Target, the transcriptional regulator RipA from Actinomycetes: MRGRGYFGRERRGHDQHRAEEAEDRPTVVRSFQARGALLRALCAILQADPGDRRTLAELGRHVGASGRTLSRLFRSDLGMTFPQWRTQLRLHHALILLTGRTPVTAVAHRCGWSSTSAFIEVFRRTFGHTPGSHPAG

Starting binder, a 64-residue minibinder: MRRRIELLEEYAEGALLRGVPALEVYDRGLEAFAAGEIDERSFRRFRRELARYNREFDRRFRRR

A model of the two together, with the target as the first chain:
Amino acid sequence: MRGRGYFGRERRGHDQHRAEEAEDRPTVVRSFQARGALLRALCAILQADPGDRRTLAELGRHVGASGRTLSRLFRSDLGMTFPQWRTQLRLHHALILLTGRTPVTAVAHRCGWSSTSAFIEVFRRTFGHTPGSHPAG
Amino acid sequence: MRRRIELLEEYAEGALLRGVPALEVYDRGLEAFAAGEIDERSFRRFRRELARYNREFDRRFRRR
Repeated sequence: MRGRGYFGRERRGHDQHRAEEAEDRPTVVRSFQARGALLRALCAILQADPGDRRTLAELGRHVGASGRTLSRLFRSDLGMTFPQWRTQLRLHHALILLTGRTPVTAVAHRCGWSSTSAFIEVFRRTFGHTPGSHPAG
Repeated sequence: MRRRIELLEEYAEGALLRGVPALEVYDRGLEAFAAGEIDERSFRRFRRELARYNREFDRRFRRR
């Protein structure tokens, strides 16, 4: 039970300004659920097409939120930018294609990379091995 | 309930190391909060720690 990694490791004094807005629990729960629903709708779009190149503003029109709102949700709720999160999904799709024997160059382009070398570097940094050495299923 | 947040934090660290998408990890915490298994303070801490982990991700896996 000793989570000494990134969770609980260190605490810098941070302002707790949200504590001055004491809303009841059902209202707070609904607020976070609505924000989660927006992020999940965006996720579904990108899971269906990881190579989607639309801007966050364009995708936001589809899910009923401005790009600015979505960008803030990614940062506040996930601590990521939208591009970082999109890269995460693209890499997961790349794993599926590599297992299916798709050539590395084709994997990079189908997942939205314009440079195979850029894809290889991001993949290796994330998974600890190159796409070419990834086991095929 | 107090032990619930510790279990969530252990889950999240392991899941993120295995490459589980950050939104899935976030949703697990939100489900616990919505179900009343953790309180708002614990959920906001979980969210803050998840955000901290994600901001430090490049440092852990990048060598300059």

The site was a mostly helical face of RipA, with nonpolar Val28, Phe32, Leu39, Leu78 and Met80 among charged Arg25, Arg35, Arg40 and Asp77. The binder met it with its second and third helices. All structures and binding changes here were computed, and none was measured.

The starting binder was the baseline for L23R/F33L/R47E. Its Leu23 had rested on RipA's Leu39, Arg40 and Cys43, Phe33 on Val28, Val29 and Phe32, and Arg47 on Phe32 while pairing with Asp77. Predicted affinity decreased sharply, and no reliable pose emerged. A charge in Leu23's largely nonpolar niche was one plausible cause.

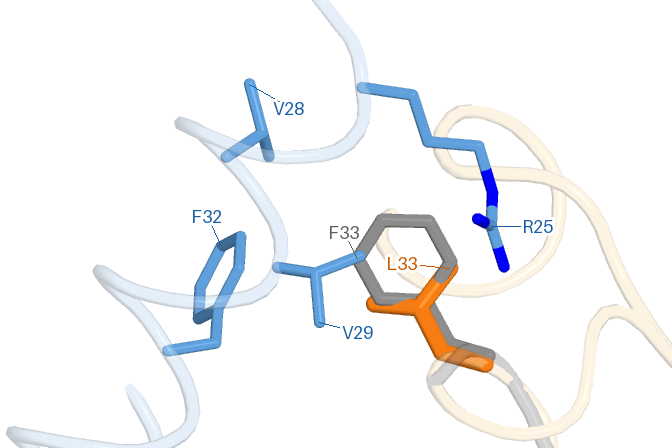
F33L overlaid on the earlier pose near Val28, Val29 and Phe32, with the old side chain gray, the new orange and target residues blue. The close-ups each come from a single predicted structure, whose polar contacts are dashed; a bond that most other predictions lack is treated as absent in the text.

E13L/R47E/R52H reversed the same charge and replaced two residues without steady contacts. It was predicted to be harmless, and the baseline stayed. In a shifted pose, Glu47 paired with RipA's Arg35, while binder Tyr26 lost its hold on Asp77. Trading one salt bridge for another may have evened things out.

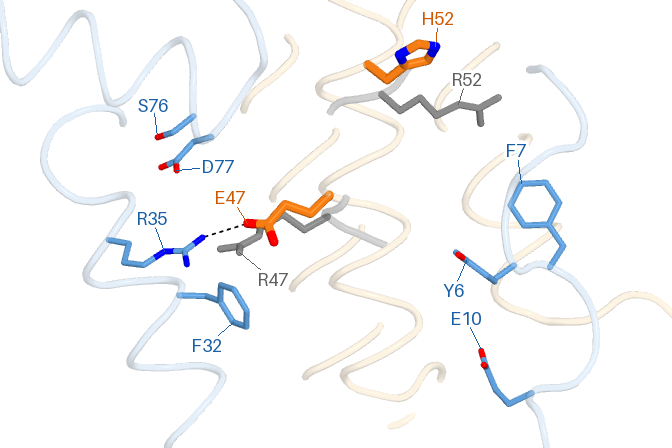
R47E and R52H, with target Phe32, Arg35 and Asp77.

A22E/L23I/R47W altered Leu23, Arg47 and Ala22, whose backbone had hydrogen-bonded to RipA's Gln88. The modelled interface deteriorated badly, leaving no trustworthy pose. Tryptophan could pair with neither charge near position 47, though the cause was not isolated.

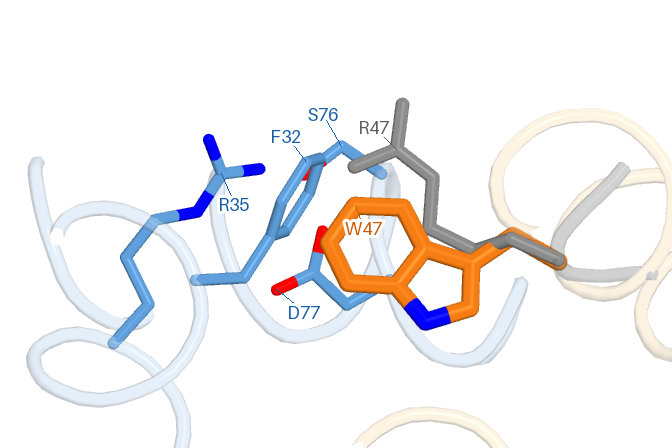
R47W overlaid on the earlier pose near target Phe32, Arg35 and Asp77.

In P21T/F33I/R55N, the proline had leaned on RipA's His92, the phenylalanine on its valines and Phe32, and the arginine had grazed Gly79. Predicted affinity was far lower, with the binder's placement uncertain. Like leucine earlier, isoleucine may have covered too little of that patch.

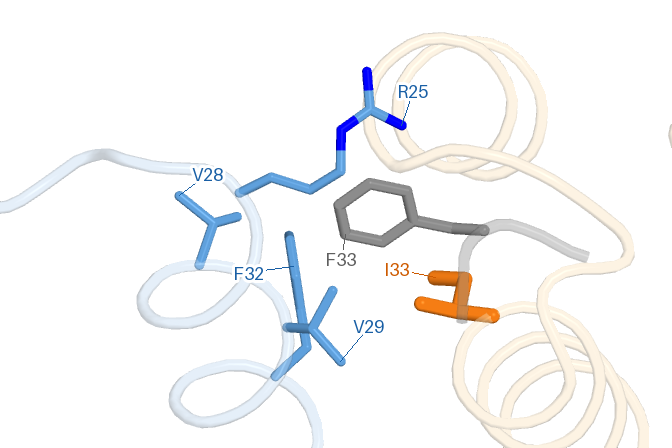
F33I, with target Val28, Val29 and Phe32.

L23M/A34P/R45L replaced Leu23 in its niche, Ala34, whose backbone bonded to RipA's Arg25, and the noncontacting Arg45. This was predicted to be very harmful, and no dependable complex formed. Proline, lacking an amide hydrogen, could have distorted the second helix.

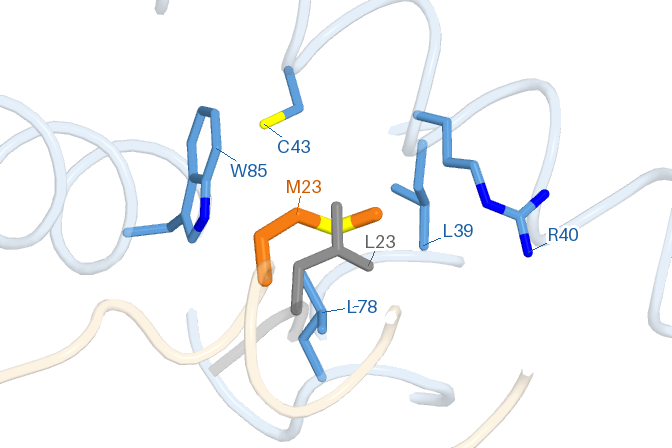
L23M, with target Leu39, Arg40 and Cys43.

R18P/L23I/D27E changed a free loop arginine, Leu23 again, and Asp27, the partner of RipA's Arg40. Predicted affinity increased, and this design became the baseline. Ile23 kept the leucine's contacts and added Leu78 and Trp85, Glu27 retained the salt bridge, and Pro18 brushed Gln88. The pose shifted, bringing binder Leu17 onto Gln88, Leu91 and His92 as Pro21 and Ala22 let go. Broader nonpolar burial probably helped, but L23I had also appeared in a poor design and could not be credited alone.

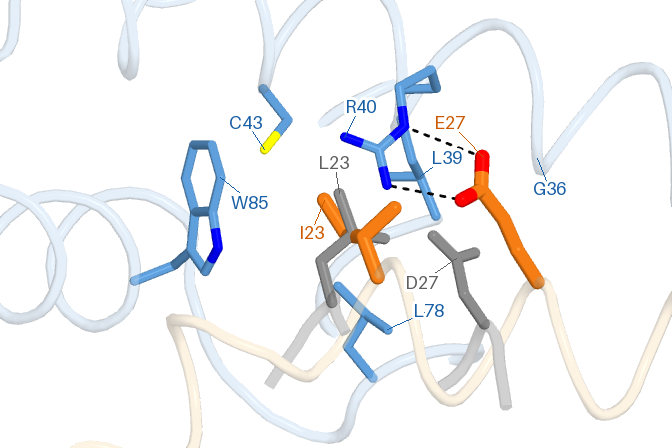
L23I and D27E, with target Leu39, Arg40, Leu78 and Trp85.

L17I/I23R/N54V took in Leu17, which also touched RipA's Phe127, the nestled Ile23, and Asn54, which hydrogen-bonded to the backbone of target Leu78. The combination was predicted to diminish binding greatly and yielded no credible pose. Valine could not make that bond, and Arg23 would probably have faced repulsion from RipA's Arg40.

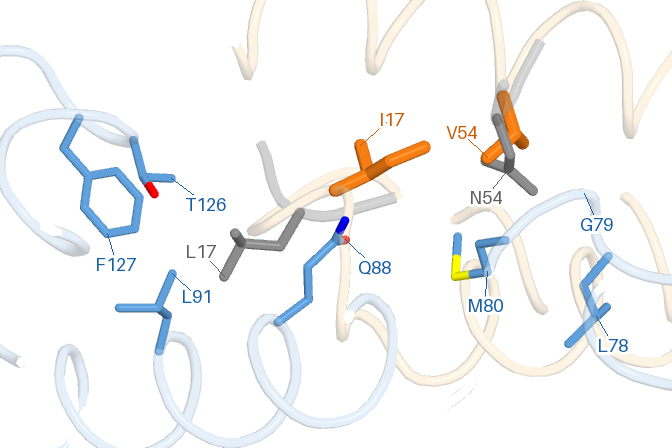
L17I and N54V overlaid on the earlier pose near target Leu78, Gln88 and Leu91.

L17M/I23A/F43N revisited Leu17 and Ile23 and replaced Phe43, which lay against RipA's Phe32. Predicted affinity decreased steeply, without a settled pose. Shrinking two hydrophobic side chains likely removed too much packing.

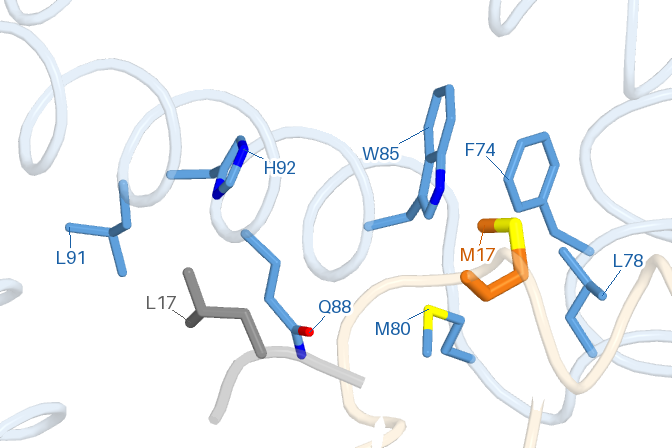
L17M overlaid on the earlier pose near target Gln88, Leu91 and His92.

L17I/P18R/R47E altered the loop residues beside RipA's Gln88, along with Asp77's arginine partner. The modelled interface deteriorated severely. The binder sat differently, with Ile17 and Arg18 making no lasting contact and Glu47 merely skimming target Gln47 and Trp85. Since R47E had been tolerated once, the loop replacements were the likelier cause.

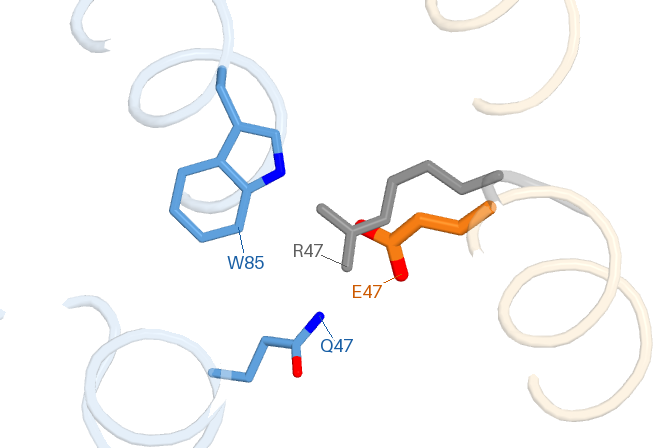
R47E, with the old binder overlaid on the new pose near target Gln47 and Trp85.

E24T/R41L/R62T involved the periphery: Glu24 had grazed RipA's Arg40, Arg62 had grazed Gln84, and Arg41 had no steady partner. Predicted affinity was essentially unchanged, so the baseline remained. Thr24 hydrogen-bonded to Arg40 while the other two stayed clear, suggesting that little depended on these positions.

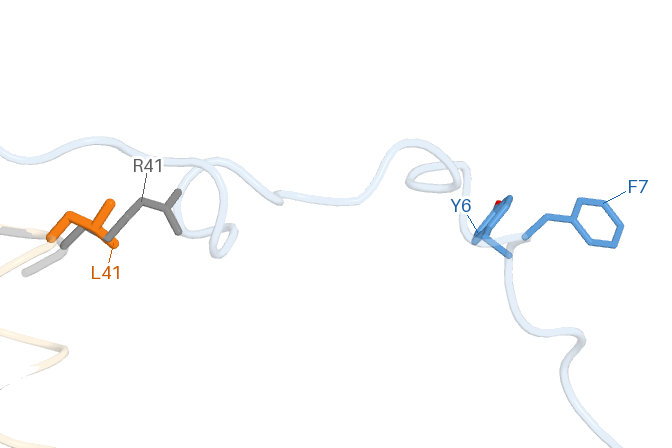
R41L, with target Tyr6 and Phe7.

In A32M/A35S/D58L, Ala32 had been free, Ala35 had just reached RipA's Arg25, and Asp58 had hydrogen-bonded to Gln84. The set was predicted to boost binding and was carried forward as the baseline. Leu58 spread across target Met80, Gln84 and Gln88, and binder Tyr26 picked up Leu39. Met32 and Ser35 added no contacts, so leucine's nonpolar packing was the likeliest contributor, though it was not tested alone.

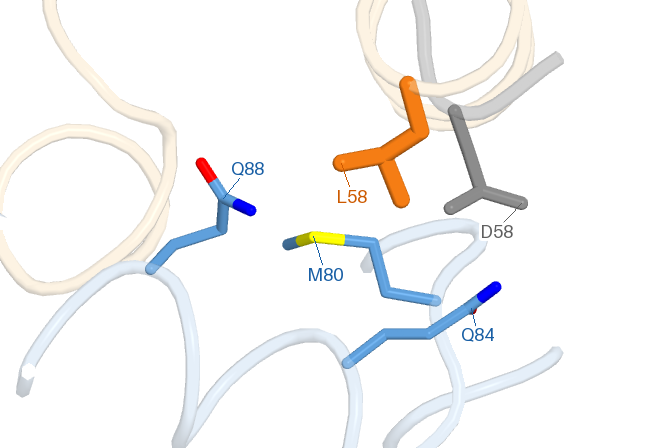
D58L, with target Met80, Gln84 and Gln88.

L30M/R44E/L58Y replaced that leucine, Leu30 on RipA's Phe32 and Gln33, and Arg44, also on Phe32. Predicted affinity was lower. Met30 and Tyr58 kept their neighbors, and the tyrosine even bonded to Gln84's backbone. However, Glu44 left Phe32 and binder Arg47 stopped packing on Asp77, which may have outweighed that gain.

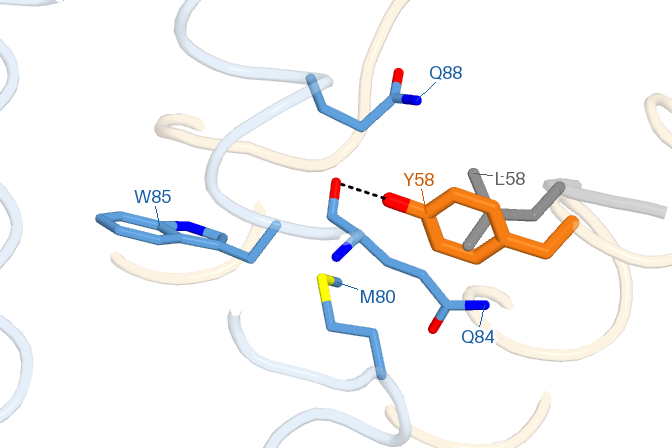
L58Y, with target Met80, Gln84 and Gln88.

Y26L/L30K/R47Y changed Leu30 over RipA's Phe32 and both Tyr26 and Arg47, the polar partners of Asp77. Predicted affinity decreased drastically, and the binder found no convincing position. Asp77 would have lost its hydrogen bond and salt bridge, with no acidic residue to engage Arg35 instead.

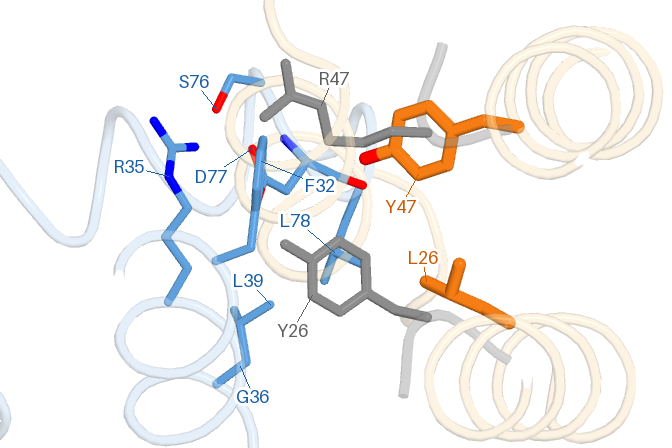
Y26L and R47Y overlaid on the earlier pose near target Phe32, Asp77 and Leu78.

For V20I/I38A/A51W, Val20 had fitted against RipA's Cys43, Gln47 and Leu89, Ile38 had been free, and Ala51 had lightly met Ser76, Leu78 and Gly79. The replacements were predicted to be strongly harmful. Ile20 lost Cys43, while Trp51 lay on Ser76 and Gly79 and bonded to Arg75's backbone. These contacts did not explain so large a loss.

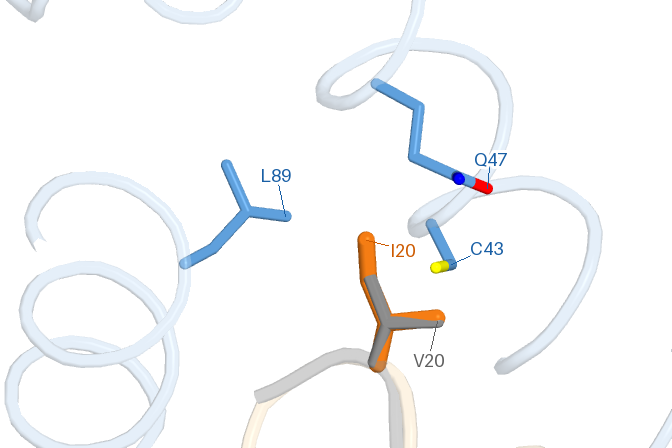
V20I, with target Cys43, Gln47 and Leu89.

E27Q/L30W/N54L replaced the residues holding RipA's Arg40, Phe32 and Leu78 backbone, respectively. Predicted affinity was much lower. The binder moved elsewhere, with Gln27 at target Thr126 and Phe127, Trp30 at His129 and His134, and Leu54 at His92, Leu95 and Ile96. Losing a salt bridge and a hydrogen bond together may have unseated it.

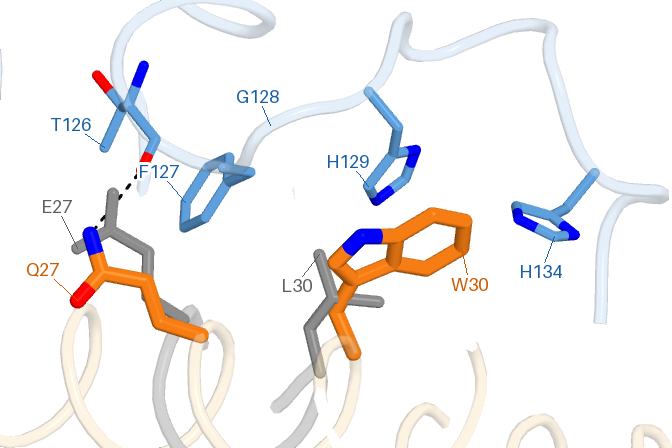
L30W and E27Q, with the old binder overlaid on the new pose near target Phe127, His129 and His134.

In P18H/S35D/E40L, Pro18 had by then settled on RipA's Met80 and Gln88, Ser35 skimmed Arg25, and Glu40 lay on Val28. The modelled interface deteriorated greatly. Asp35 and Leu40 kept similar contacts, but His18 made no steady ones, and in the shifted pose binder Leu17 lost Leu91, His92 and Phe127. Proline may have been holding the loop in place.

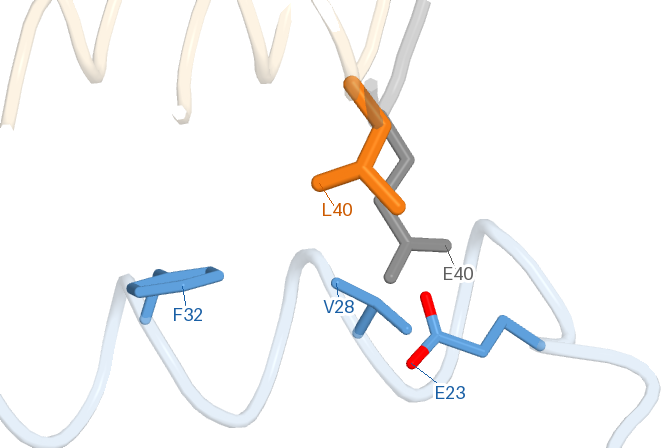
E40L, with the old binder overlaid on the new pose near target Glu23, Val28 and Phe32.

The best design combined R18P/L23I/D27E with A32M/A35S/D58L. It had a confidently modelled interface and far higher predicted affinity than the start.

Its sequence: MRRRIELLEEYAEGALLPGVPAIEVYERGLEMFASGEIDERSFRRFRRELARYNREFLRRFRRR

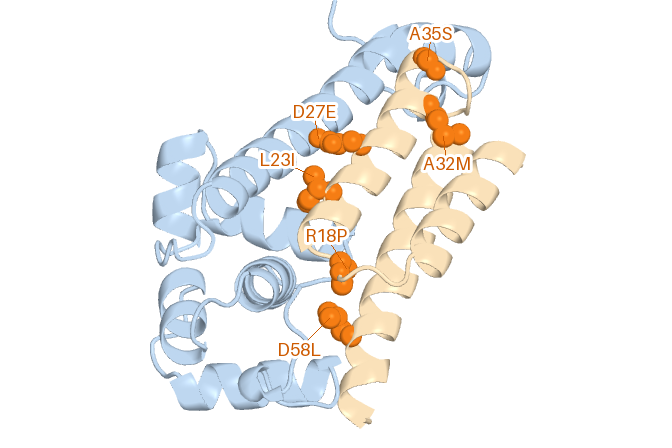
The final complex, with the target pale blue, the binder pale orange and side chains differing from the start as orange spheres.

The predictions favored broad nonpolar coverage of RipA, although replacements always came in groups, so single-position preferences remain inferences. The binder did best with Leu17 and Pro18 near the target's Leu91 and Gln88, Val20 and Ile23 around Cys43, and Leu58 over Met80. RipA's Phe32 was best surrounded by Leu30, Phe33, Phe43 and the long arm of Arg44.

The favored polar partners were an acid at binder position 27 for Arg40, Tyr26 and Arg47 for Asp77, and Asn54 for the Leu78 backbone, with Glu47 tolerated once by pairing with Arg35. The predictions disfavored designs with a charged or tiny residue at 23, a nonaromatic one at 33 or 43, an aromatic at 47, a nonpolar one at 54, or replacements for Leu17 and Pro18.